Interviewer: The target is Nucleotide modification associated domain 1, and the sequence may be one domain of it.
Target sequence: MIDKYKIHNEICLNLHQTYVAKNTDYGDSFAKTRSEFPEAILIRLSDKFERIKSLYRKSDRQVKDESIEDTLLDLANYAIMEVVERRAMKRSDANDEPQHVSLPIQAKYTDNDEYPYR
Starting binder, a 64-residue minibinder: MSLSKKRKKKEKKQLRKGKKQKQAQKKEFKERAKKRGSSSKPAQDLLNEMDRTIKDYEDLIKEL

Structure prediction before any mutation:
């Protein structure tokens, strides 16, 4: 029995662990590169994609699955890390307000069917 | 499987164009990093990544 949801979850967990390990070892290096070279994400994603294309082209029937998989995961993690930085910036801007309001009355609730209380 | 001479020549031309574009991108990035006085590990990592891409183009061209 192949549980693709379990496989997907395991991959996401491994990507998270890789990210934590790298940021712990070198301090927020992805963010530092990003701030110094705004084009870095495009360079990195483009380089990974071109490598994937190269691996497919060399040998369709003899493509080394592990090398392709590793490159795909690198590309995915860079994309996730860019989104992490974008979301962290938004949260930092919101958290410039010092108090955490525990009552959600004037929070950012919307007129959704998921009404926050009632 | 053999490619026609015309298709093979066109494919090499496209690969050489891609290689030259990446080389130009690398050169521009290297000059920007030098002007900022940066020889940081992030800058070197990006340069190494671009070098690998250039190598992949070279390998593809040799196979044609």
């Amino acid at each position: 029995m192949i549980d693709k949801y379990k496989i997907h979850n395991e991959i996401c967990l491994n990507l998270h662990q890789t990210y934590v390990a790298k940021n712990t070892d070198y301090g927020d290096s992805f963010a530092k590169t990003r701030s110094e070279f705004p084009e870095a994400i495009l360079i990195r994603l483009s380089d990974k994609f071109e490598r994937i294309k190269s691996l497919y082209r060399k040998s369709d029937r003899q493509v080394k699955d592990e090398s392709i998989e590793d490159t795909l995961l690198d590309l995915a993690n860079y994309a996730i890390m860019e989104v992490v930085e974008r979301r962290a910036m938004k949260r930092s801007d919101a958290n410039d307000e010092p108090q955490h309001v525990s009552l959600p009355i004037q929070a950012k609730y919307t007129d959704n069917d998921e009404y926050p209380y009632r | 499987m053999s490619l026609s001479k015309k298709r093979k020549k066109k494919e090499k031309k496209q690969l050489r164009k891609g290689k030259k574009q990446k080389q130009a991108q690398k050169k521009e990035f290297k000059e920007r990093a030098k002007k900022r006085g940066s020889s940081s590990k992030p800058a070197q990592d990006l340069l190494n990544e671009m070098d690998r891409t250039i190598k992949d183009y070279e390998d593809l061209i040799k196979e044609l």
Structures and outcomes alike are computed, not measured: each effect comes from comparing how a structure prediction model rates the interfaces. The first swap is Glu49Arg, on the binder's helix 2. Would this mutant be preferred over the starting design for engaging the target?

Designer: No; the prediction is that neither binds better, so the start remains the incumbent. The swap turns a negative side chain into a longer, positive one. The model has no confident pose for either version, so there are no trustworthy contacts to compare, and the tie can't be explained from the structure.

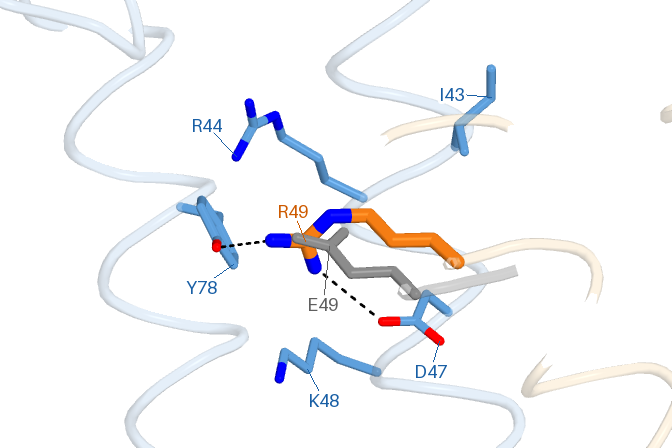
Close-up of Glu49Arg, with the old side chain in gray, the new one in orange and the target's Ile43, Arg44, Asp47, Lys48 and Tyr78 in blue. In every panel, a dashed line is a polar contact in that particular model; the text counts only contacts that most of the models share.

Interviewer: Next is Arg36Lys, near the end of the binder's helix 1. Does the binder bind the target better with it?

Designer: Yes, better, by prediction, and Lys36 is carried forward. The old arginine has no confident pose. The new lysine has one, and its side chain hydrogen-bonds to the backbone of the target's Glu36. Both residues are positive, so charge alone doesn't separate them. Perhaps the slimmer lysine settles more easily here, but with no reliable "before" picture that is only a guess.

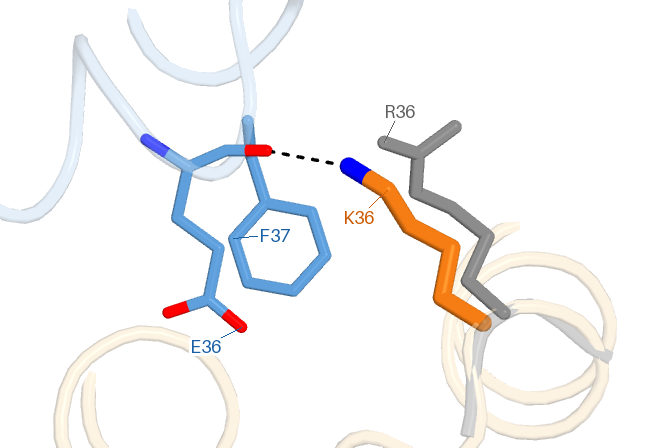
Close-up of Arg36Lys, with the old binder laid onto the new pose, beside the target's Glu36 and Phe37.

Interviewer: Now Ser38Asn, in the loop between the binder's two helices. Does it give this binder better affinity for the target than the incumbent has?

Designer: No, poorer affinity is predicted, and serine stays. In the incumbent, Ser38 hydrogen-bonds to the target's Glu36. With asparagine, the model no longer places the residue confidently, so that bond can't be counted on. Asparagine is polar too, and could in principle bond to a glutamate. The likely trouble is fitting a larger side chain into this version of the loop.

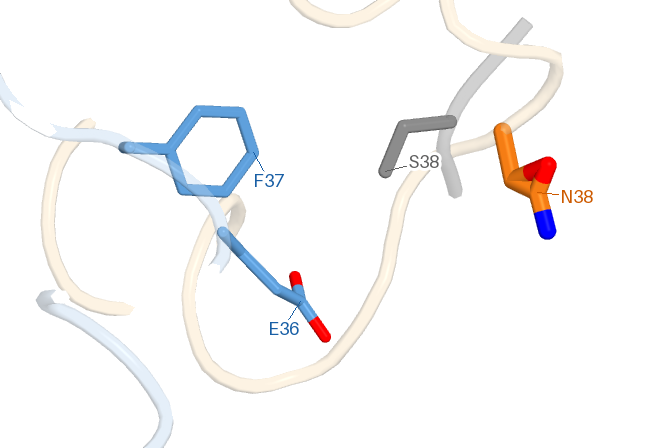
Close-up of Ser38Asn, with the target's Glu36 and Phe37.

Interviewer: Back to position 49 on helix 2, this time with Glu49Ile. What would you expect it to do to the strength of binding, if anything?

Designer: Probably nothing, so the incumbent keeps its glutamate. Glu49 has mixed surroundings: it forms a salt bridge with the target's Arg44 but also sits near Asp47, which is negative as well. Isoleucine gives up both the attraction and the repulsion, and lies against Ile43, Arg44 and Asp47 instead. Nearby, the binder's Arg52 picks up a salt bridge with Asp47 while Lys22 loses its own. My inference is that these gains and losses roughly cancel.

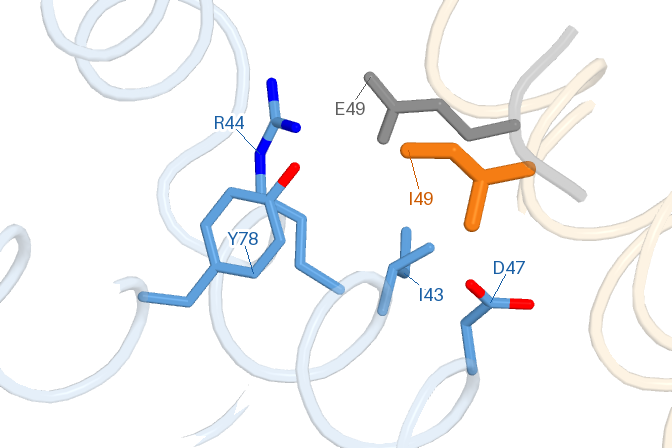
Close-up of Glu49Ile, with the target's Ile43, Arg44, Asp47 and Tyr78.

Interviewer: Then Ala43Val, early in the binder's helix 2. How does this mutant stack up against the incumbent on binding?

Designer: Ahead of it, according to the model, so Val43 joins the incumbent. Alanine already touches the target's Phe37, and valine touches the same ring with a larger greasy surface, which probably accounts for some of the gain. The surroundings shift as well. Ser38 moves from hydrogen-bonding Glu36 to resting on Phe37, Ser40 also loses a hydrogen bond to Glu36, and Glu49 now pairs with the target's Lys48.

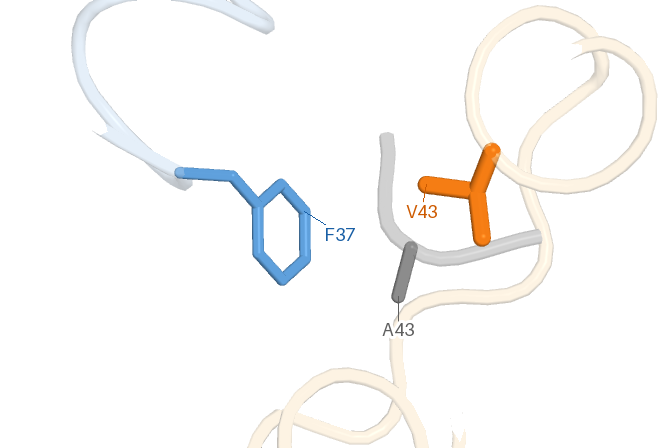
Close-up of Ala43Val, with the target's Phe37.

Interviewer: Met50Gln comes next, in the middle of helix 2. Relative to the incumbent, is it a tighter or a looser binder of the target?

Designer: Neither; the predicted affinity matches the incumbent's, and methionine stays. Met50 lies against the target's Ile43, and glutamine keeps that contact. The binder's backbone at position 50 also gains a hydrogen bond to Asp47, while Lys22 loses one to Ser46. Glutamine is about as long as methionine and likewise unbranched, which may be why it can stand in despite being polar.

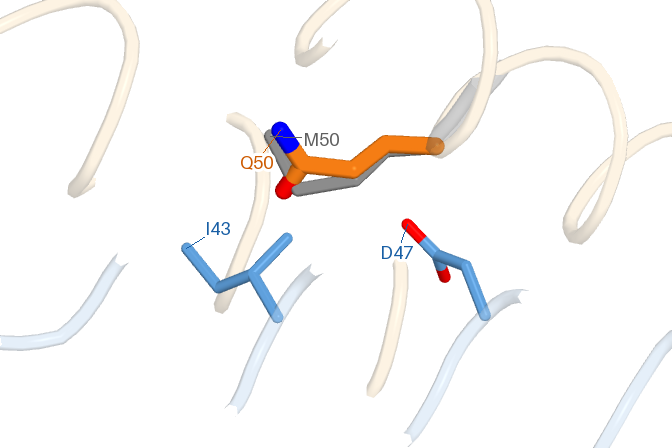
Close-up of Met50Gln, with the target's Ile43 and Asp47.

Interviewer: Here two swaps arrive together: Phe29Met on helix 1 and Glu49Asp on helix 2. Would the double mutant be preferred over the incumbent for engaging the target?

Designer: No, the incumbent is predicted to bind better, so neither swap is kept. Phe29 sits against both Phe37 and Ile43 of the target, while methionine reaches only Phe37. At position 49, the shorter aspartate loses the salt bridge with Lys48 and makes only marginal contact with its neighbors. Both changes cost contacts, so this pair can't tell us how much of the loss belongs to each.

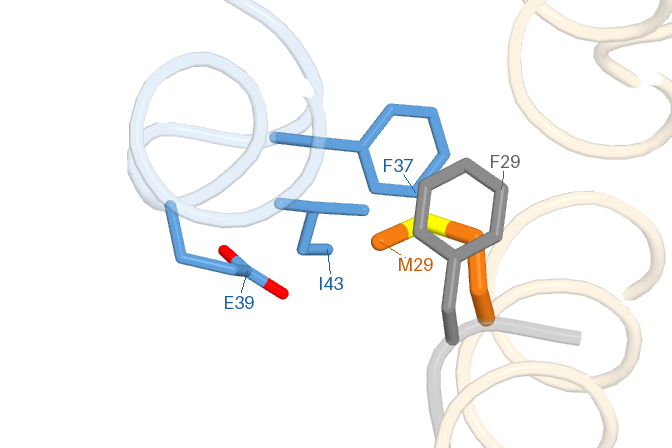
Close-up of Phe29Met, from the double mutant, with the target's Phe37, Glu39 and Ile43.

Interviewer: Further along helix 2 is Asp56Gly. Does the binder bind the target better with it?

Designer: No, worse, the model suggests, and Asp56 stays. The aspartate forms a salt bridge with the target's Arg51 and rests against Ser54. Glycine has no side chain, so the charge pairing disappears and only a faint contact with Ser54 is left. Losing a negative partner for that arginine is the likeliest reason for the drop.

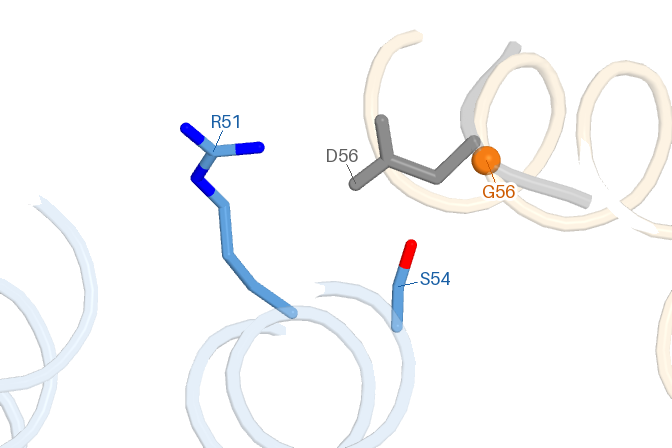
Close-up of Asp56Gly, with the target's Arg51 and Ser54.

Interviewer: Gln25Ser, on helix 1. Does it give this binder better affinity than the incumbent has?

Designer: No, much poorer affinity is predicted, and glutamine stays. Gln25 lies along the target's Ile43. The serine has no confidently placed contact at all. Serine is considerably shorter, so it probably can't cover the isoleucine as glutamine's longer chain does.

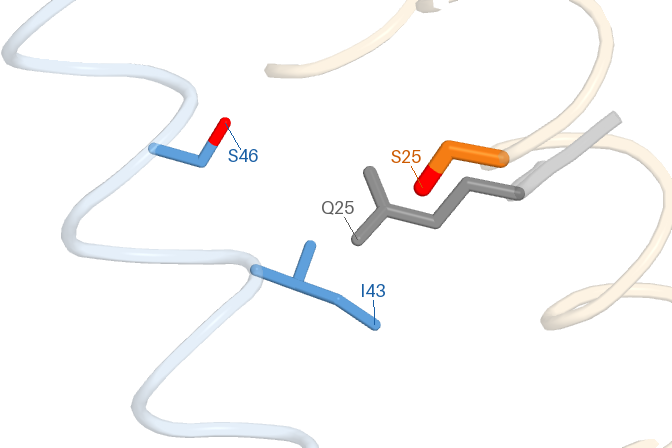
Close-up of Gln25Ser, with the target's Ile43 and Ser46.

Interviewer: Staying on helix 1, Arg32Gln. What would you expect it to do to the strength of binding, if anything?

Designer: Probably weaken it, and by a large margin, so Arg32 stays. The arginine forms a salt bridge with the target's Glu39. Glutamine is neutral and can't replace that; it leans on Phe37 instead. On helix 2, Glu49 also trades its salt bridge with Lys48 for a spot close to the like-charged Asp47. The lost positive charge opposite Glu39 looks like the main cost.

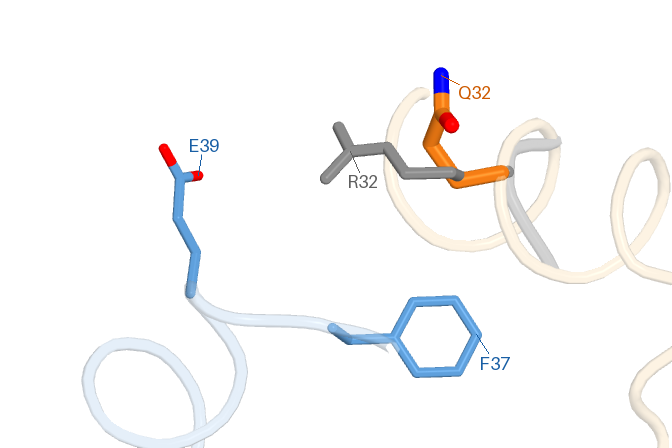
Close-up of Arg32Gln, with the target's Phe37 and Glu39.

Interviewer: Another pair, both on helix 2: Leu46Ile and Leu60Gln. How does the double mutant stack up against the incumbent on binding?

Designer: Ahead of it, by prediction, and both swaps are carried forward. Leu46 touches the target's Ile43 and Arg44, while Ile46 keeps only Arg44. Leu60 lies against Ser54 and Arg57; Gln60 stays against Arg57 and adds a hydrogen bond to it. A polar side chain seems a natural match for that arginine, but the swaps are never tried apart, so the gain belongs to the pair.

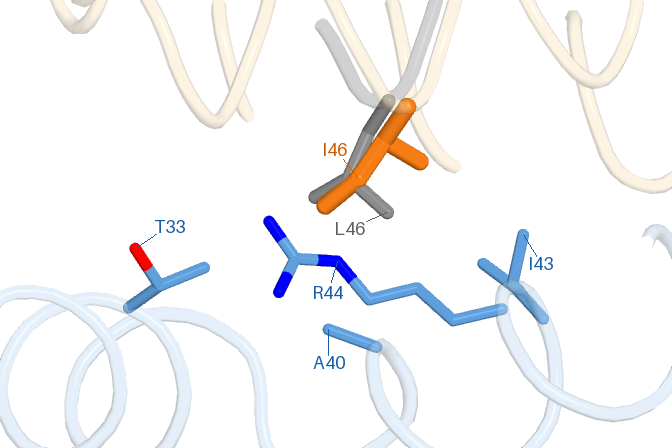
Close-up of Leu46Ile, from the double mutant, with the target's Thr33, Ala40, Ile43 and Arg44.

Interviewer: Next, Lys36Tyr at the end of helix 1 together with Glu49Asp on helix 2. Relative to the incumbent, is this a tighter or a looser binder?

Designer: Looser, the model predicts, so Lys36 and Glu49 both stay. The contacts don't show why. Tyr36 keeps the side-chain hydrogen bond to the backbone of the target's Glu36, still touches Phe37, and adds contact with Glu36. Asp49 stays against Asp47 and even gains a salt bridge with Lys48. One possibility is that tyrosine gives up lysine's positive charge beside Glu36, but the two swaps can't be separated here.

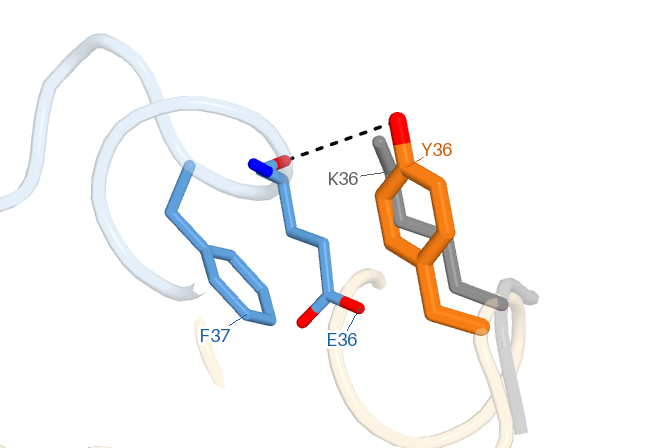
Close-up of Lys36Tyr, from the double mutant, with the target's Glu36 and Phe37.

Interviewer: Now Ser39Asp in the loop, paired with Val43Ala, which reverses an earlier swap on helix 2. Would this mutant be preferred over the incumbent for engaging the target?

Designer: No, the incumbent is predicted to bind far better, and it keeps Ser39 and Val43. Position 39 has no steady contact with the target before or after. Ala43 still touches Phe37, but with a smaller surface, and Lys36 loses its own contact with that ring. This agrees with the earlier gain from valine, though the aspartate's share of the loss remains unknown.

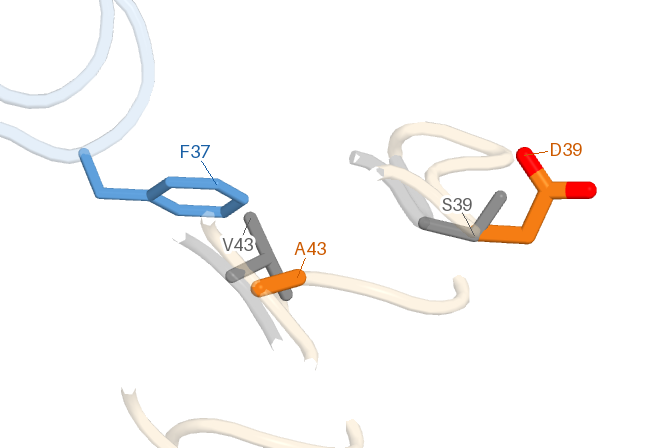
Close-up of Val43Ala and Ser39Asp, with the old binder laid onto the new pose, beside the target's Phe37.

Interviewer: Phe29Ala, on helix 1, this time by itself. Does the binder bind the target better with it?

Designer: No, much worse, by prediction, so the phenylalanine stays. Phe29 touches both Phe37 and Ile43 of the target. Alanine has no confidently placed contact with either. Cutting a large aromatic side chain down to a single methyl group most likely leaves those two greasy residues poorly covered.

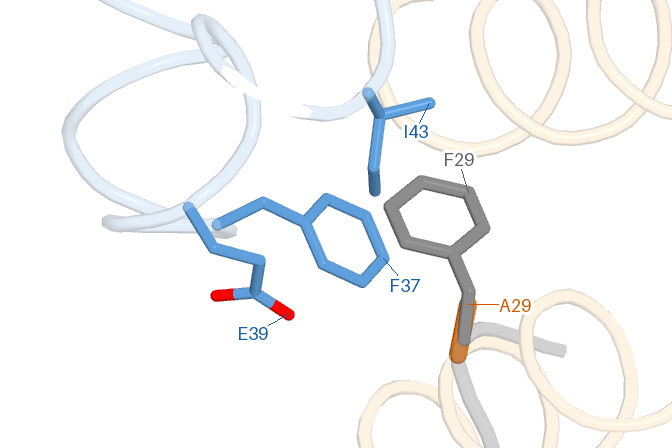
Close-up of Phe29Ala, with the target's Phe37, Glu39 and Ile43.

Interviewer: And Phe29Tyr, which keeps the ring and adds a hydroxyl? Does it give better affinity than the incumbent has?

Designer: No, far poorer affinity is expected, and Phe29 stays again. The listed contacts don't explain it, since tyrosine touches the same Phe37 and Ile43. The one chemical difference is the hydroxyl, so a plausible inference is that this greasy spot has no good place for a polar group.

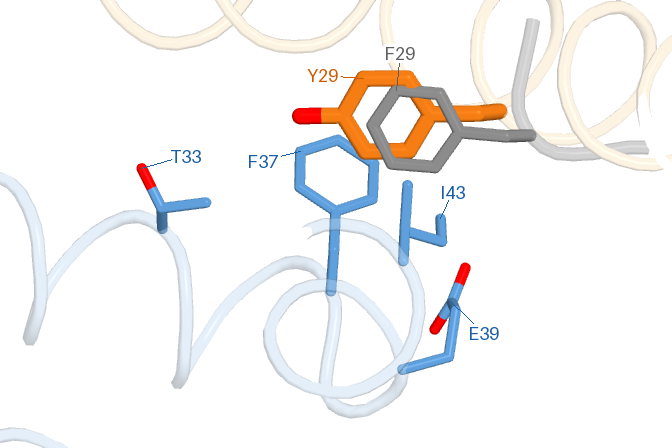
Close-up of Phe29Tyr, with the target's Thr33, Phe37, Glu39 and Ile43.

Interviewer: Thr53His, on helix 2. What would you expect it to do to the strength of binding, if anything?

Designer: Probably weaken it, and severely, so threonine stays. Thr53 hydrogen-bonds to the target's Asp47 and rests against Glu50. Histidine has no confidently placed contact with either. Its ring is much bulkier than threonine's side chain, so it probably doesn't fit in the same space.

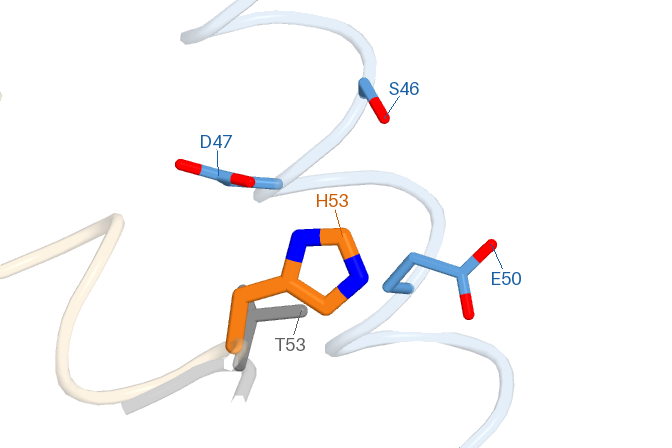
Close-up of Thr53His, with the target's Ser46, Asp47 and Glu50.

Interviewer: Ser38Asn comes up again in the loop, now on an incumbent that also carries Val43, Ile46 and Gln60. How does it stack up this time?

Designer: Ahead of the incumbent, by prediction, so Asn38 is carried forward. In this background, Ser38 only touches the target's Phe37. Asparagine keeps that contact and adds a hydrogen bond to Glu36. The same swap was predicted to hurt earlier, when serine held the bond to Glu36 and asparagine had no confident place. Its value seems to depend on the surrounding design, though which of the later changes matters isn't shown.

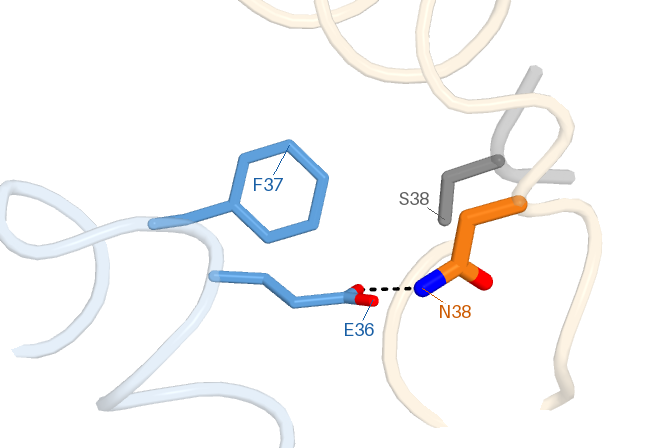
Close-up of Ser38Asn in the later background, with the target's Glu36 and Phe37.

Interviewer: Then Met50Leu, on helix 2. Relative to the incumbent, is it a tighter or a looser binder of the target?

Designer: Looser, the model predicts, so Met50 stays. The contacts give no clear reason: leucine still touches Ile43, and the backbone there gains a hydrogen bond to Asp47. Nearby, Glu49 exchanges its Lys48 salt bridge for one with Arg44, but also comes close to Asp47. Leucine is shorter than methionine and branched, so it may simply fill the space less well.

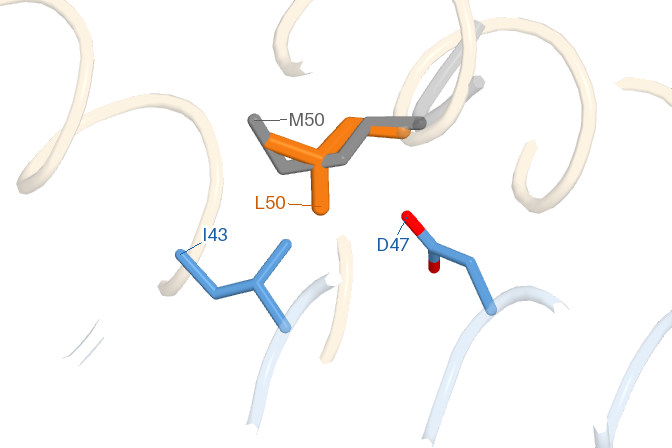
Close-up of Met50Leu, with the target's Ile43 and Asp47.

Interviewer: Which design is the overall best, then?

Designer: The incumbent carrying Lys36, Asn38, Val43, Ile46 and Gln60. It is predicted to bind far better than the start and, unlike the start, has a confident modelled interface.
Final design: MSLSKKRKKKEKKQLRKGKKQKQAQKKEFKERAKKKGNSSKPVQDILNEMDRTIKDYEDQIKEL

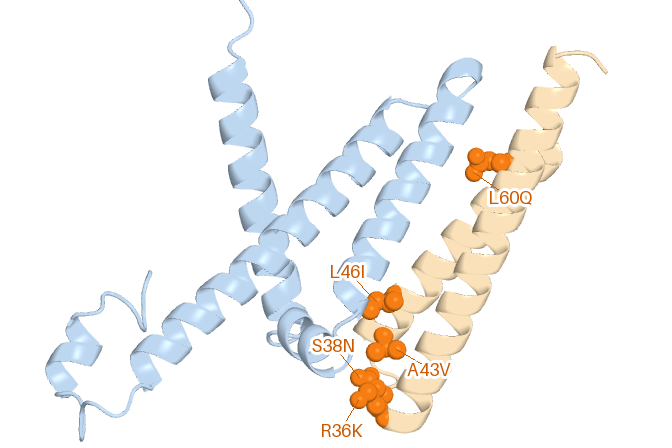
The whole final complex, with the target in pale blue, the binder in pale orange and the side chains that differ from the start as orange spheres.

Interviewer: So what does this target want from a binder?

Designer: The predictions favor a greasy center with charges matched around it. The center is the target's Phe37 and Ile43. Phe29 covers both, and methionine (tried only alongside another swap), alanine and tyrosine all fare worse there, so keep a plain aromatic ring. Val43 adds bulk against Phe37. Gln25 and Met50 cover Ile43, where length seems to matter: serine fails at 25, and at 50 glutamine matches methionine while leucine falls behind.

Around that center, the binder needs positive side chains facing the target's acids and negative ones facing its bases. Arg32 pairs with Glu39, and Asp56 with Arg51; losing either is predicted to hurt. Lys22 with Asp47, Glu11 with Arg57 and Glu63 with Arg61 follow the same logic, but those binder positions are never tested. Thr53, small and polar, suits Asp47 and Glu50. Gln60 suits Arg57, though its benefit can't be separated from Ile46's.

At the end of helix 1 and in the loop, Lys36 and Asn38 serve Glu36 and Phe37, but asparagine helps only in the later background, so retest loop swaps as the design changes. Position 49 is more forgiving: arginine and isoleucine both come out level with glutamate, and aspartate appears only in losing pairs.

What to avoid is shrinking side chains over Phe37 or Ile43, adding a hydroxyl at 29, removing a paired charge, or forcing a bulky ring in at 53. And don't rely on contacts alone: Phe29Tyr keeps its listed contacts and is still predicted to bind far worse.